Q: What are the sequences?

A: The target is a bacterial Smr domain-containing protein: MVKIKRETYTLEMQDVKTETRLDLHEKRVHEVEELLSKFIDRAIINDLERLVVIHGKGSGRVQREVWRYLESNPAVSSYEFAGTREGSYGATVVILK

The starting design is an 83-residue minibinder: MRRLSEEDREELLRIGEEYAEKDPERARAIFEELFRAIEEIEEINEEAAEEIVRRAIEALRSGGTTYALMFVRNYARALRRAQ

Predicted complex (target, then binder):
Amino acid sequence: MVKIKRETYTLEMQDVKTETRLDLHEKRVHEVEELLSKFIDRAIINDLERLVVIHGKGSGRVQREVWRYLESNPAVSSYEFAGTREGSYGATVVILK
Amino acid sequence: MRRLSEEDREELLRIGEEYAEKDPERARAIFEELFRAIEEIEEINEEAAEEIVRRAIEALRSGGTTYALMFVRNYARALRRAQ
């Protein structure tokens, strides 16, 4: 059980580098909001401003849900398809405020 | 207008425990940051911290973790710049 109280404000040392990429490839549409909101919240906490969300090309269902969610998220400044080196139309670059 | 009350602080902790039941790692990350930032605000202006805690509670009860994080962080940044 995670114990949350005043003396636990100090973050434990992290041995894993902070993720700037989230892979939603092959996730289902109903999973997108939970995973993406969690990822963005972590990014805010770590003071990141540029993220890459990999959703694949497929039927476009995951991509459309990603964009729907990004449009409603108050932390998002802008989003657009990634460039060639970052996944092109299979990924989205997100800029945070 | 009032100082940060023990009731509000306890309510924020209870909300953190509710989130932890669903996702303990996420709750830890979010609430450690919220408390850290609120304490920073409180050191500068206790009355502002009281208002921020109440607004954070309202946001968290409606399911808005991102809004609570952004609000508290942006306010702390503004206070630091004014120093």

Q: Where does it sit?

A: Mainly against a target helix bearing Ser37, Lys38, Asp41, Ile44 and Ile45, and on nearby loops, using its own second and fourth helices. The structures and every verdict on binding come from computation, not measurement. Each step is compared with the working design, the best so far.

Q: What happens with D23T and E32D?

A: Predicted affinity falls sharply, and no reliable pose emerges. Threonine cannot keep the salt bridge from the binder's loop residue Asp23 to the target's Lys38. Binder Glu32, in helix 2, has no steady contact, but either substitution could be responsible.

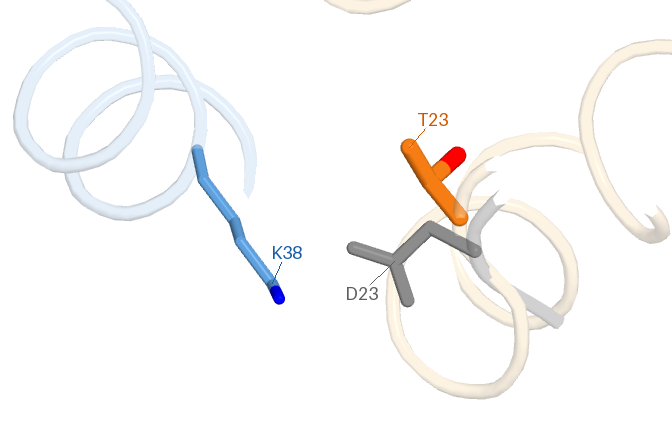
D23T laid onto the earlier pose near Lys38, with the old side chain gray, the new one orange and the target's residues blue. Dashes in these pictures mark polar contacts in a single prediction; some don't hold up in repeat predictions, and the text doesn't count them.

Q: And R28Y with A29K?

A: Computed binding goes far down, with the placement uncertain. In binder helix 2, Arg28 has no lasting contact and Ala29 only grazes the target's Ile45. A long, charged lysine may fit poorly there, though it isn't tested alone.

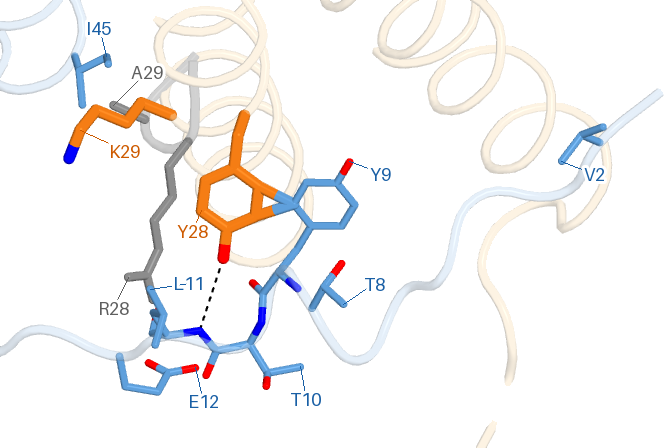
R28Y and A29K with target residues including Tyr9, Glu12 and Ile45.

Q: What about T65I?

A: It is expected to hurt badly. Thr65, in binder helix 4, hydrogen-bonds to the target's Asp41. Isoleucine has no hydroxyl to offer that carboxylate, which probably explains why the complex no longer settles.

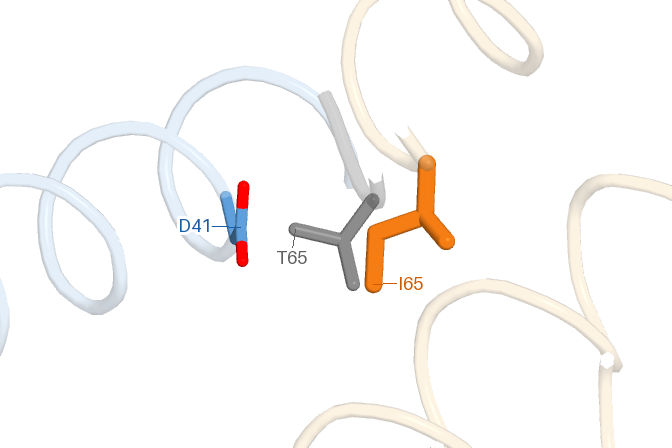
T65I beside the target's Asp41.

Q: How do D23G and F35Y fare?

A: Predicted binding is much weaker, without a dependable pose. Glycine also gives up the bridge to the target's Lys38, a recurring suspect. However, tyrosine adds a hydroxyl to binder Phe35, a helix 2 residue with no steady contact, and may contribute.

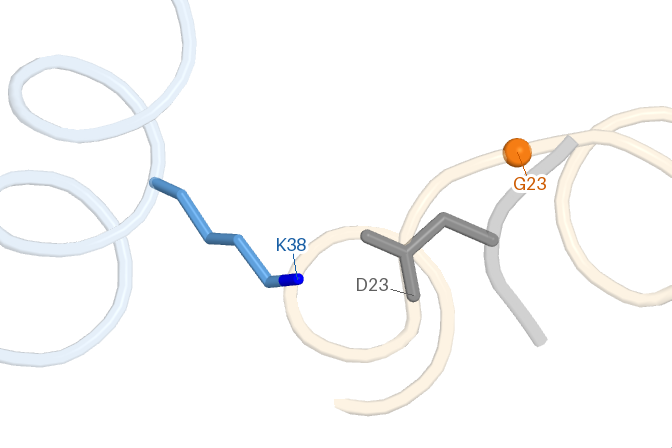
D23G laid onto the earlier pose, near the target's Lys38.

Q: R9L together with E39R?

A: Predicted affinity falls steeply, and the pose becomes doubtful. Neither binder Arg9 in helix 1 nor Glu39 in helix 2 holds the target steadily, so the contacts don't explain it.

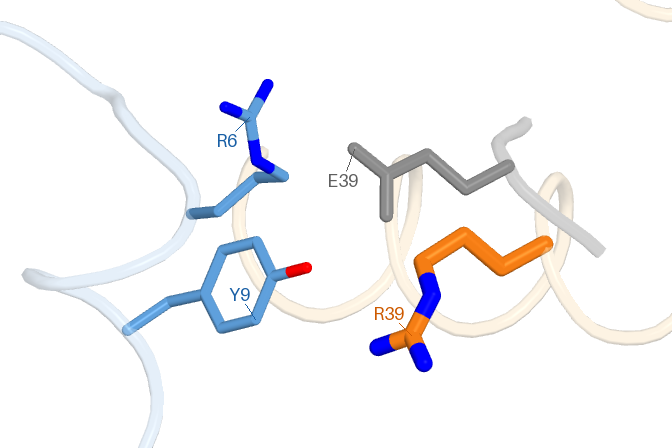
E39R with the target's Arg6 and Tyr9.

Q: What does A27M do?

A: Computed binding goes down heavily, leaving no clear placement. Binder Ala27, in helix 2, has no regular target partner. Perhaps methionine's bulk disturbs the binder's own packing.

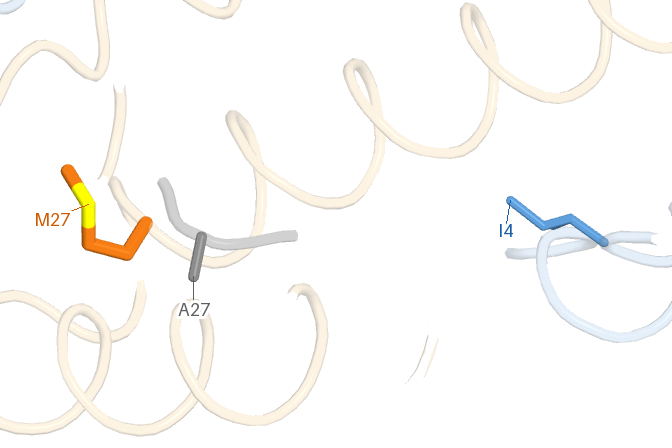
A27M near the target's Ile4.

Q: And G16Y with L69N?

A: The pair is expected to hurt, and its pose is unreliable. Leu69, in binder helix 4, rests against the target's Asp41 and Ile45, and polar asparagine is probably a poor partner for isoleucine. Binder Gly16 lacks a steady contact, but a ring there could crowd helix 1.

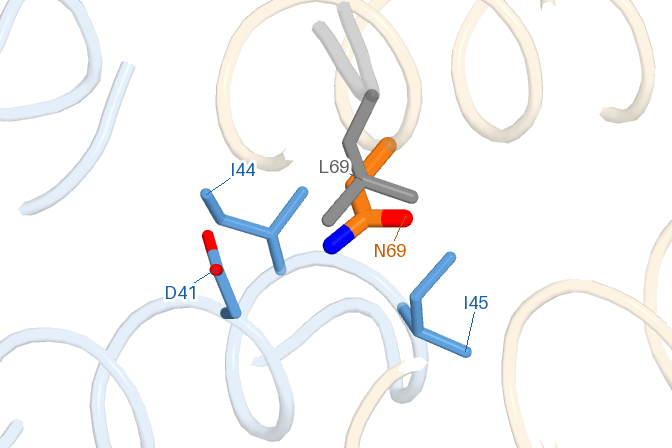
L69N with the target's Asp41, Ile44 and Ile45.

Q: What about F31M?

A: Predicted binding is far weaker, with no settled arrangement. Binder Phe31, in helix 2, has no consistent target contact in the starting design. Its rigid ring may provide support that flexible methionine cannot.

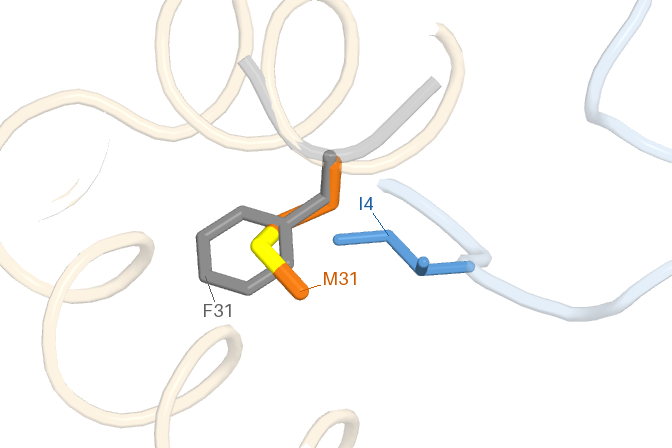
F31M laid onto the earlier pose, near the target's Ile4.

Q: How does E32R fare?

A: Predicted affinity falls a long way, and the placement is unclear. Binder Glu32 has no steady contact to lose, so arginine's length or positive charge may be the trouble.

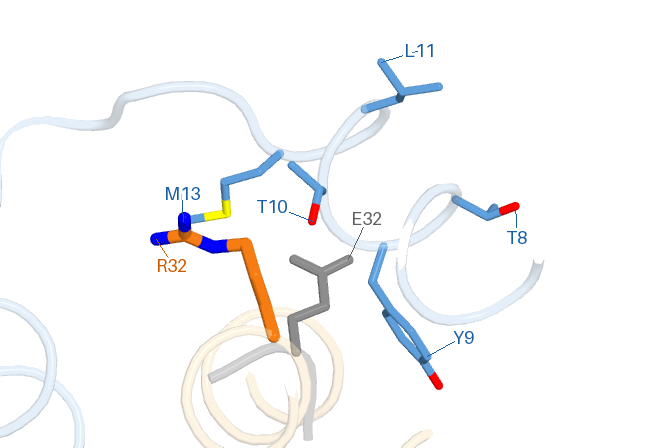
E32R with target residues including Thr8, Tyr9 and Met13.

Q: And R36S?

A: Computed binding goes down, again without a trustworthy pose. Binder Arg36, in helix 2, has no stable target partner at this stage, and the contacts leave the drop unexplained.

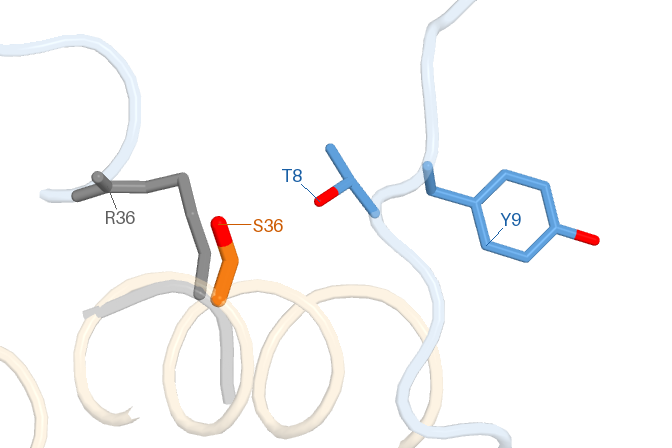
R36S near the target's Thr8 and Tyr9.

Q: L12F together with E32S?

A: Predicted affinity rises, and both substitutions enter the working design. Binder position 12, in helix 1, still has no steady contact, while Ser32 now brushes the target's Thr8. Binder Arg73 gains a hydrogen bond to the backbone of the target's Ile44, as binder Met70 loses its packing on that residue. Small, neutral serine may allow a closer approach than the charged residues tried there, but the credit belongs to the pair.

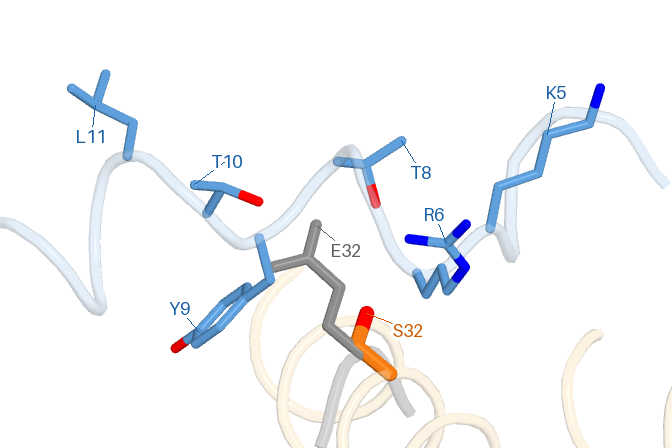
E32S with target residues including Arg6, Thr8 and Tyr9.

Q: What happens with I30N and Y67L?

A: They are expected to hurt greatly, and no convincing pose remains. Binder Ile30, in helix 2, lightly touches the target's Asp41 and Ile45, while binder Tyr67, in helix 4, skims the target's Pro74. Making one polar and shrinking the other may loosen the structure beneath the interface.

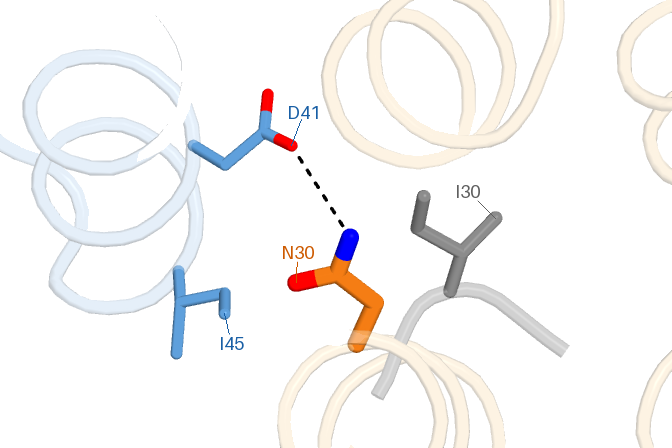
I30N with the target's Asp41 and Ile45.

Q: What about E17V?

A: Predicted binding is about the same, so it isn't kept. Neither side chain at this helix 1 position engages the target steadily. The pose shifts, taking binder Asp23 away from the like charge of the target's Glu34, but also binder Phe31 off the target's Ile4. Those effects may cancel.

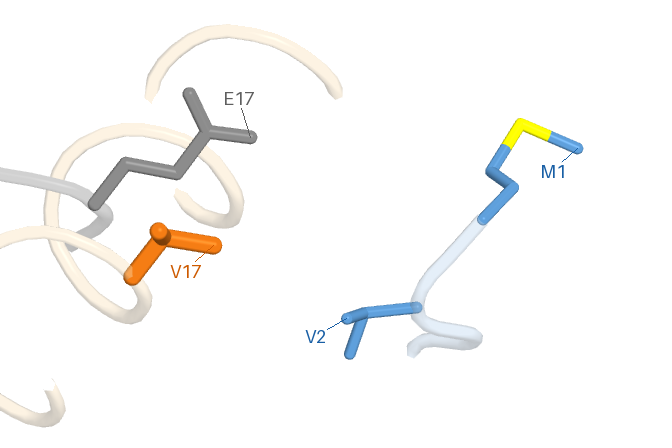
E17V near the target's Met1 and Val2.

Q: And E33W?

A: Computed binding goes up greatly, and Trp33 joins the working design. Glu33, in binder helix 2, already lies against the target's Ile45. Tryptophan keeps that packing and adds a hydrogen bond to the isoleucine's backbone, so a broad nonpolar ring with a donor seems to suit this spot better than a carboxylate.

Elsewhere, binder Arg28 gains packing and a salt bridge with the target's Glu12, and binder Glu39 packs against the target's Arg6. The binder's Phe31, Met70 and Arg73 lose their respective contacts with the target's Ile4, Pro74 and Ile44 backbone.

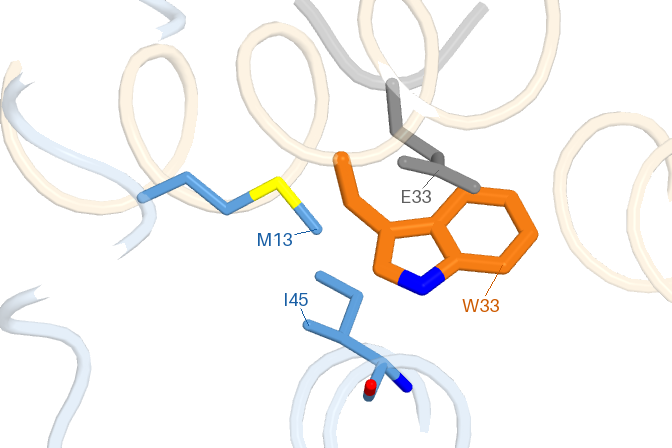
E33W with the target's Met13 and Ile45.

Q: What does F31Y do?

A: Predicted affinity falls sharply. Binder Phe31 now lies against the target's Tyr9, and tyrosine does too. But the pose shifts, and binder Arg28 leaves the target's Glu12 for Leu11. With methionine also faring poorly, this position seems to need a ring without a polar tip.

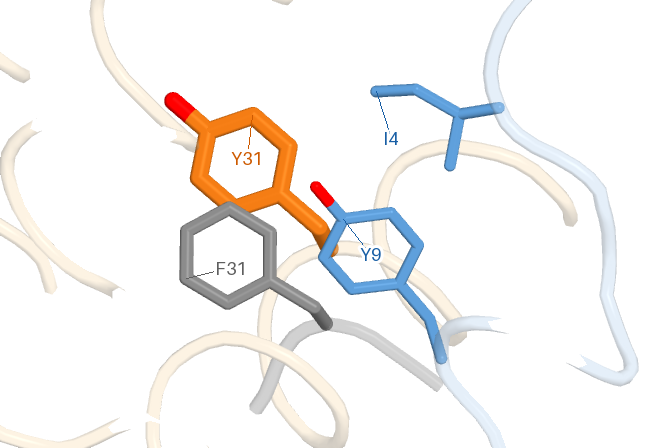
F31Y with the target's Ile4 and Tyr9.

Q: W33T together with T66W?

A: Predicted binding is much weaker, and the pose is in doubt. At binder position 33, threonine removes the ring covering the target's Ile45. In binder helix 4, Thr66 hydrogen-bonds to the target's Asp41 and packs on Pro74, where tryptophan may be too large. Either could account for the fall.

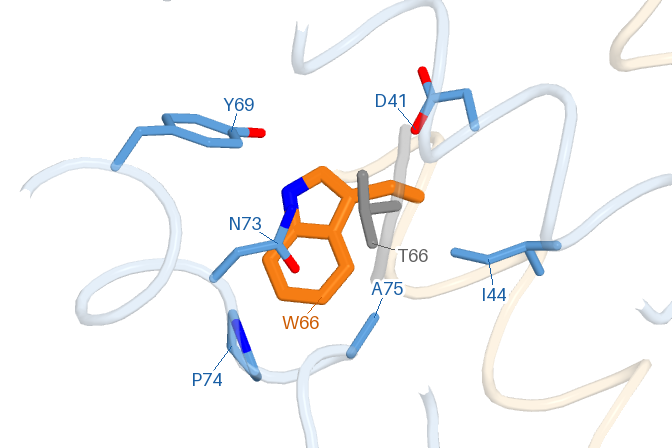
T66W with target residues including Asp41, Ile44 and Pro74.

Q: How about W33M and E39D?

A: Computed binding goes far down. Binder Met33 still packs on the target's Ile45 but lacks the backbone hydrogen bond. The shorter Asp39 keeps a salt bridge to the target's Arg6 but loses the packing.

The pose also shifts. Binder Met70 and Arg73 gain packing, but binder Asp23 and Arg26 lose contacts with the target's Lys38, and binder Thr65 loses its bond to the target's Asp41. Nonpolar contact alone may be insufficient at position 33, though the substitutions aren't separated.

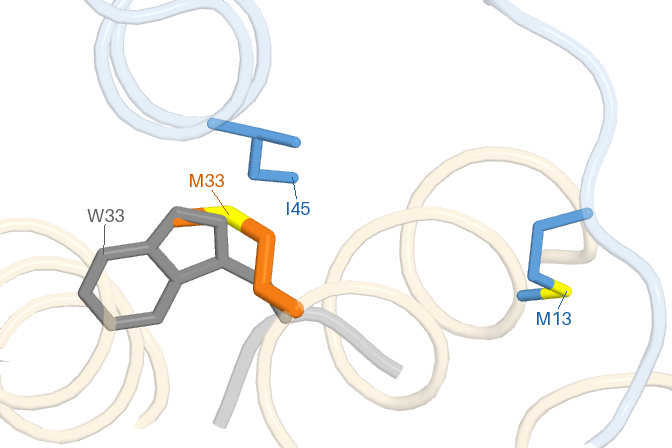
W33M with the target's Met13 and Ile45.

Q: And F12L with R28E?

A: Predicted affinity holds roughly level, and the working design stays. Binder position 12 has no steady contact either way. Binder Glu28 gives up arginine's packing and salt bridge with the target's Glu12 and only grazes Tyr9, while binder Glu39 stops packing on the target's Arg6. Unless the substitutions offset each other, neither Phe12 nor that bridge seems essential.

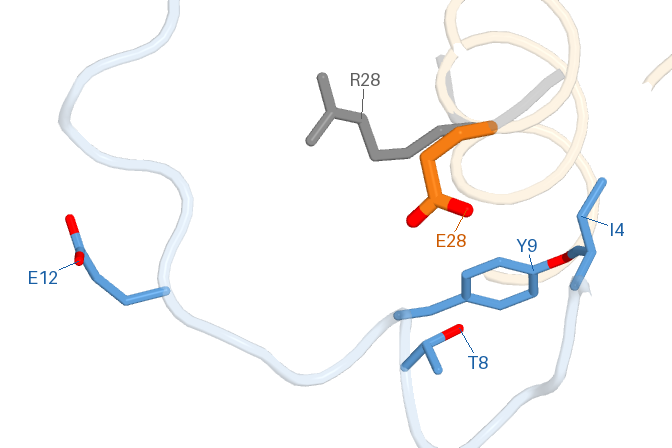
R28E with target residues including Tyr9 and Glu12.

Q: What about A29S?

A: Computed binding hardly changes, so alanine stays. Binder Ala29 lightly touches the target's Arg42 and Ile45, and the similarly small serine keeps only the latter. Binder Glu25 loses its bridge to the target's Arg42, and binder Phe35 its packing on the target's Tyr9, apparently at little cost.

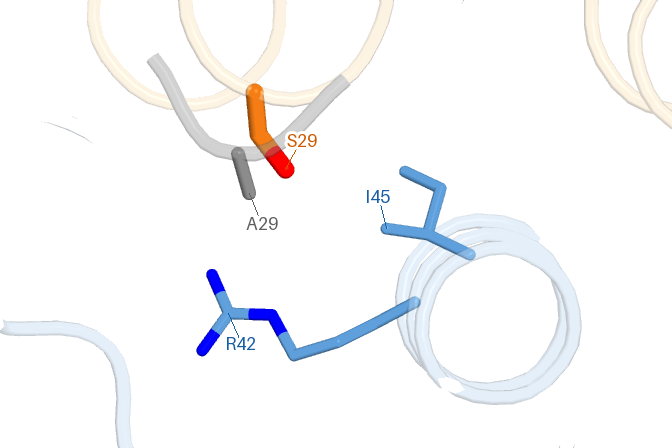
A29S with the target's Arg42 and Ile45.

Q: Which design comes out best?

A: The one carrying L12F, E32S and E33W, with a confidently modelled interface and much stronger predicted binding than the start: MRRLSEEDREEFLRIGEEYAEKDPERARAIFSWLFRAIEEIEEINEEAAEEIVRRAIEALRSGGTTYALMFVRNYARALRRAQ

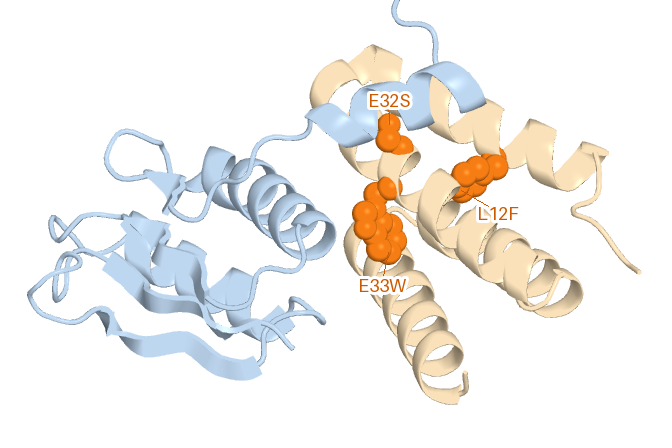
The final complex, with the target pale blue, the binder pale orange and side chains that differ from the start as orange spheres.

Q: What does this target want from a binder?

A: The predictions most clearly favor tryptophan at binder position 33, covering the target's Ile45 and bonding to its backbone. Around the target's Asp41, they favor a hydroxyl at binder position 65, with Thr66 and Arg26 as further polar partners. Binder Leu69 and Met70 supply nonpolar packing on the target's Ile45 and Ile44.

Near the target's Tyr9, they favor phenylalanine at binder position 31 and probably a small neutral residue at 32, where serine ends up bonding to that tyrosine's backbone. Opposite charges complete the modelled interface, with binder Asp23, Glu39 and Arg77 meeting the target's Lys38, Arg6 and Asp47, though none is tested alone.

In the binder, they argue against isoleucine at 65, methionine at 27, methionine or tyrosine at 31, arginine at 32 and serine at 36. Several of those positions start with no steady target contact, so lacking one does not make a residue safe to replace.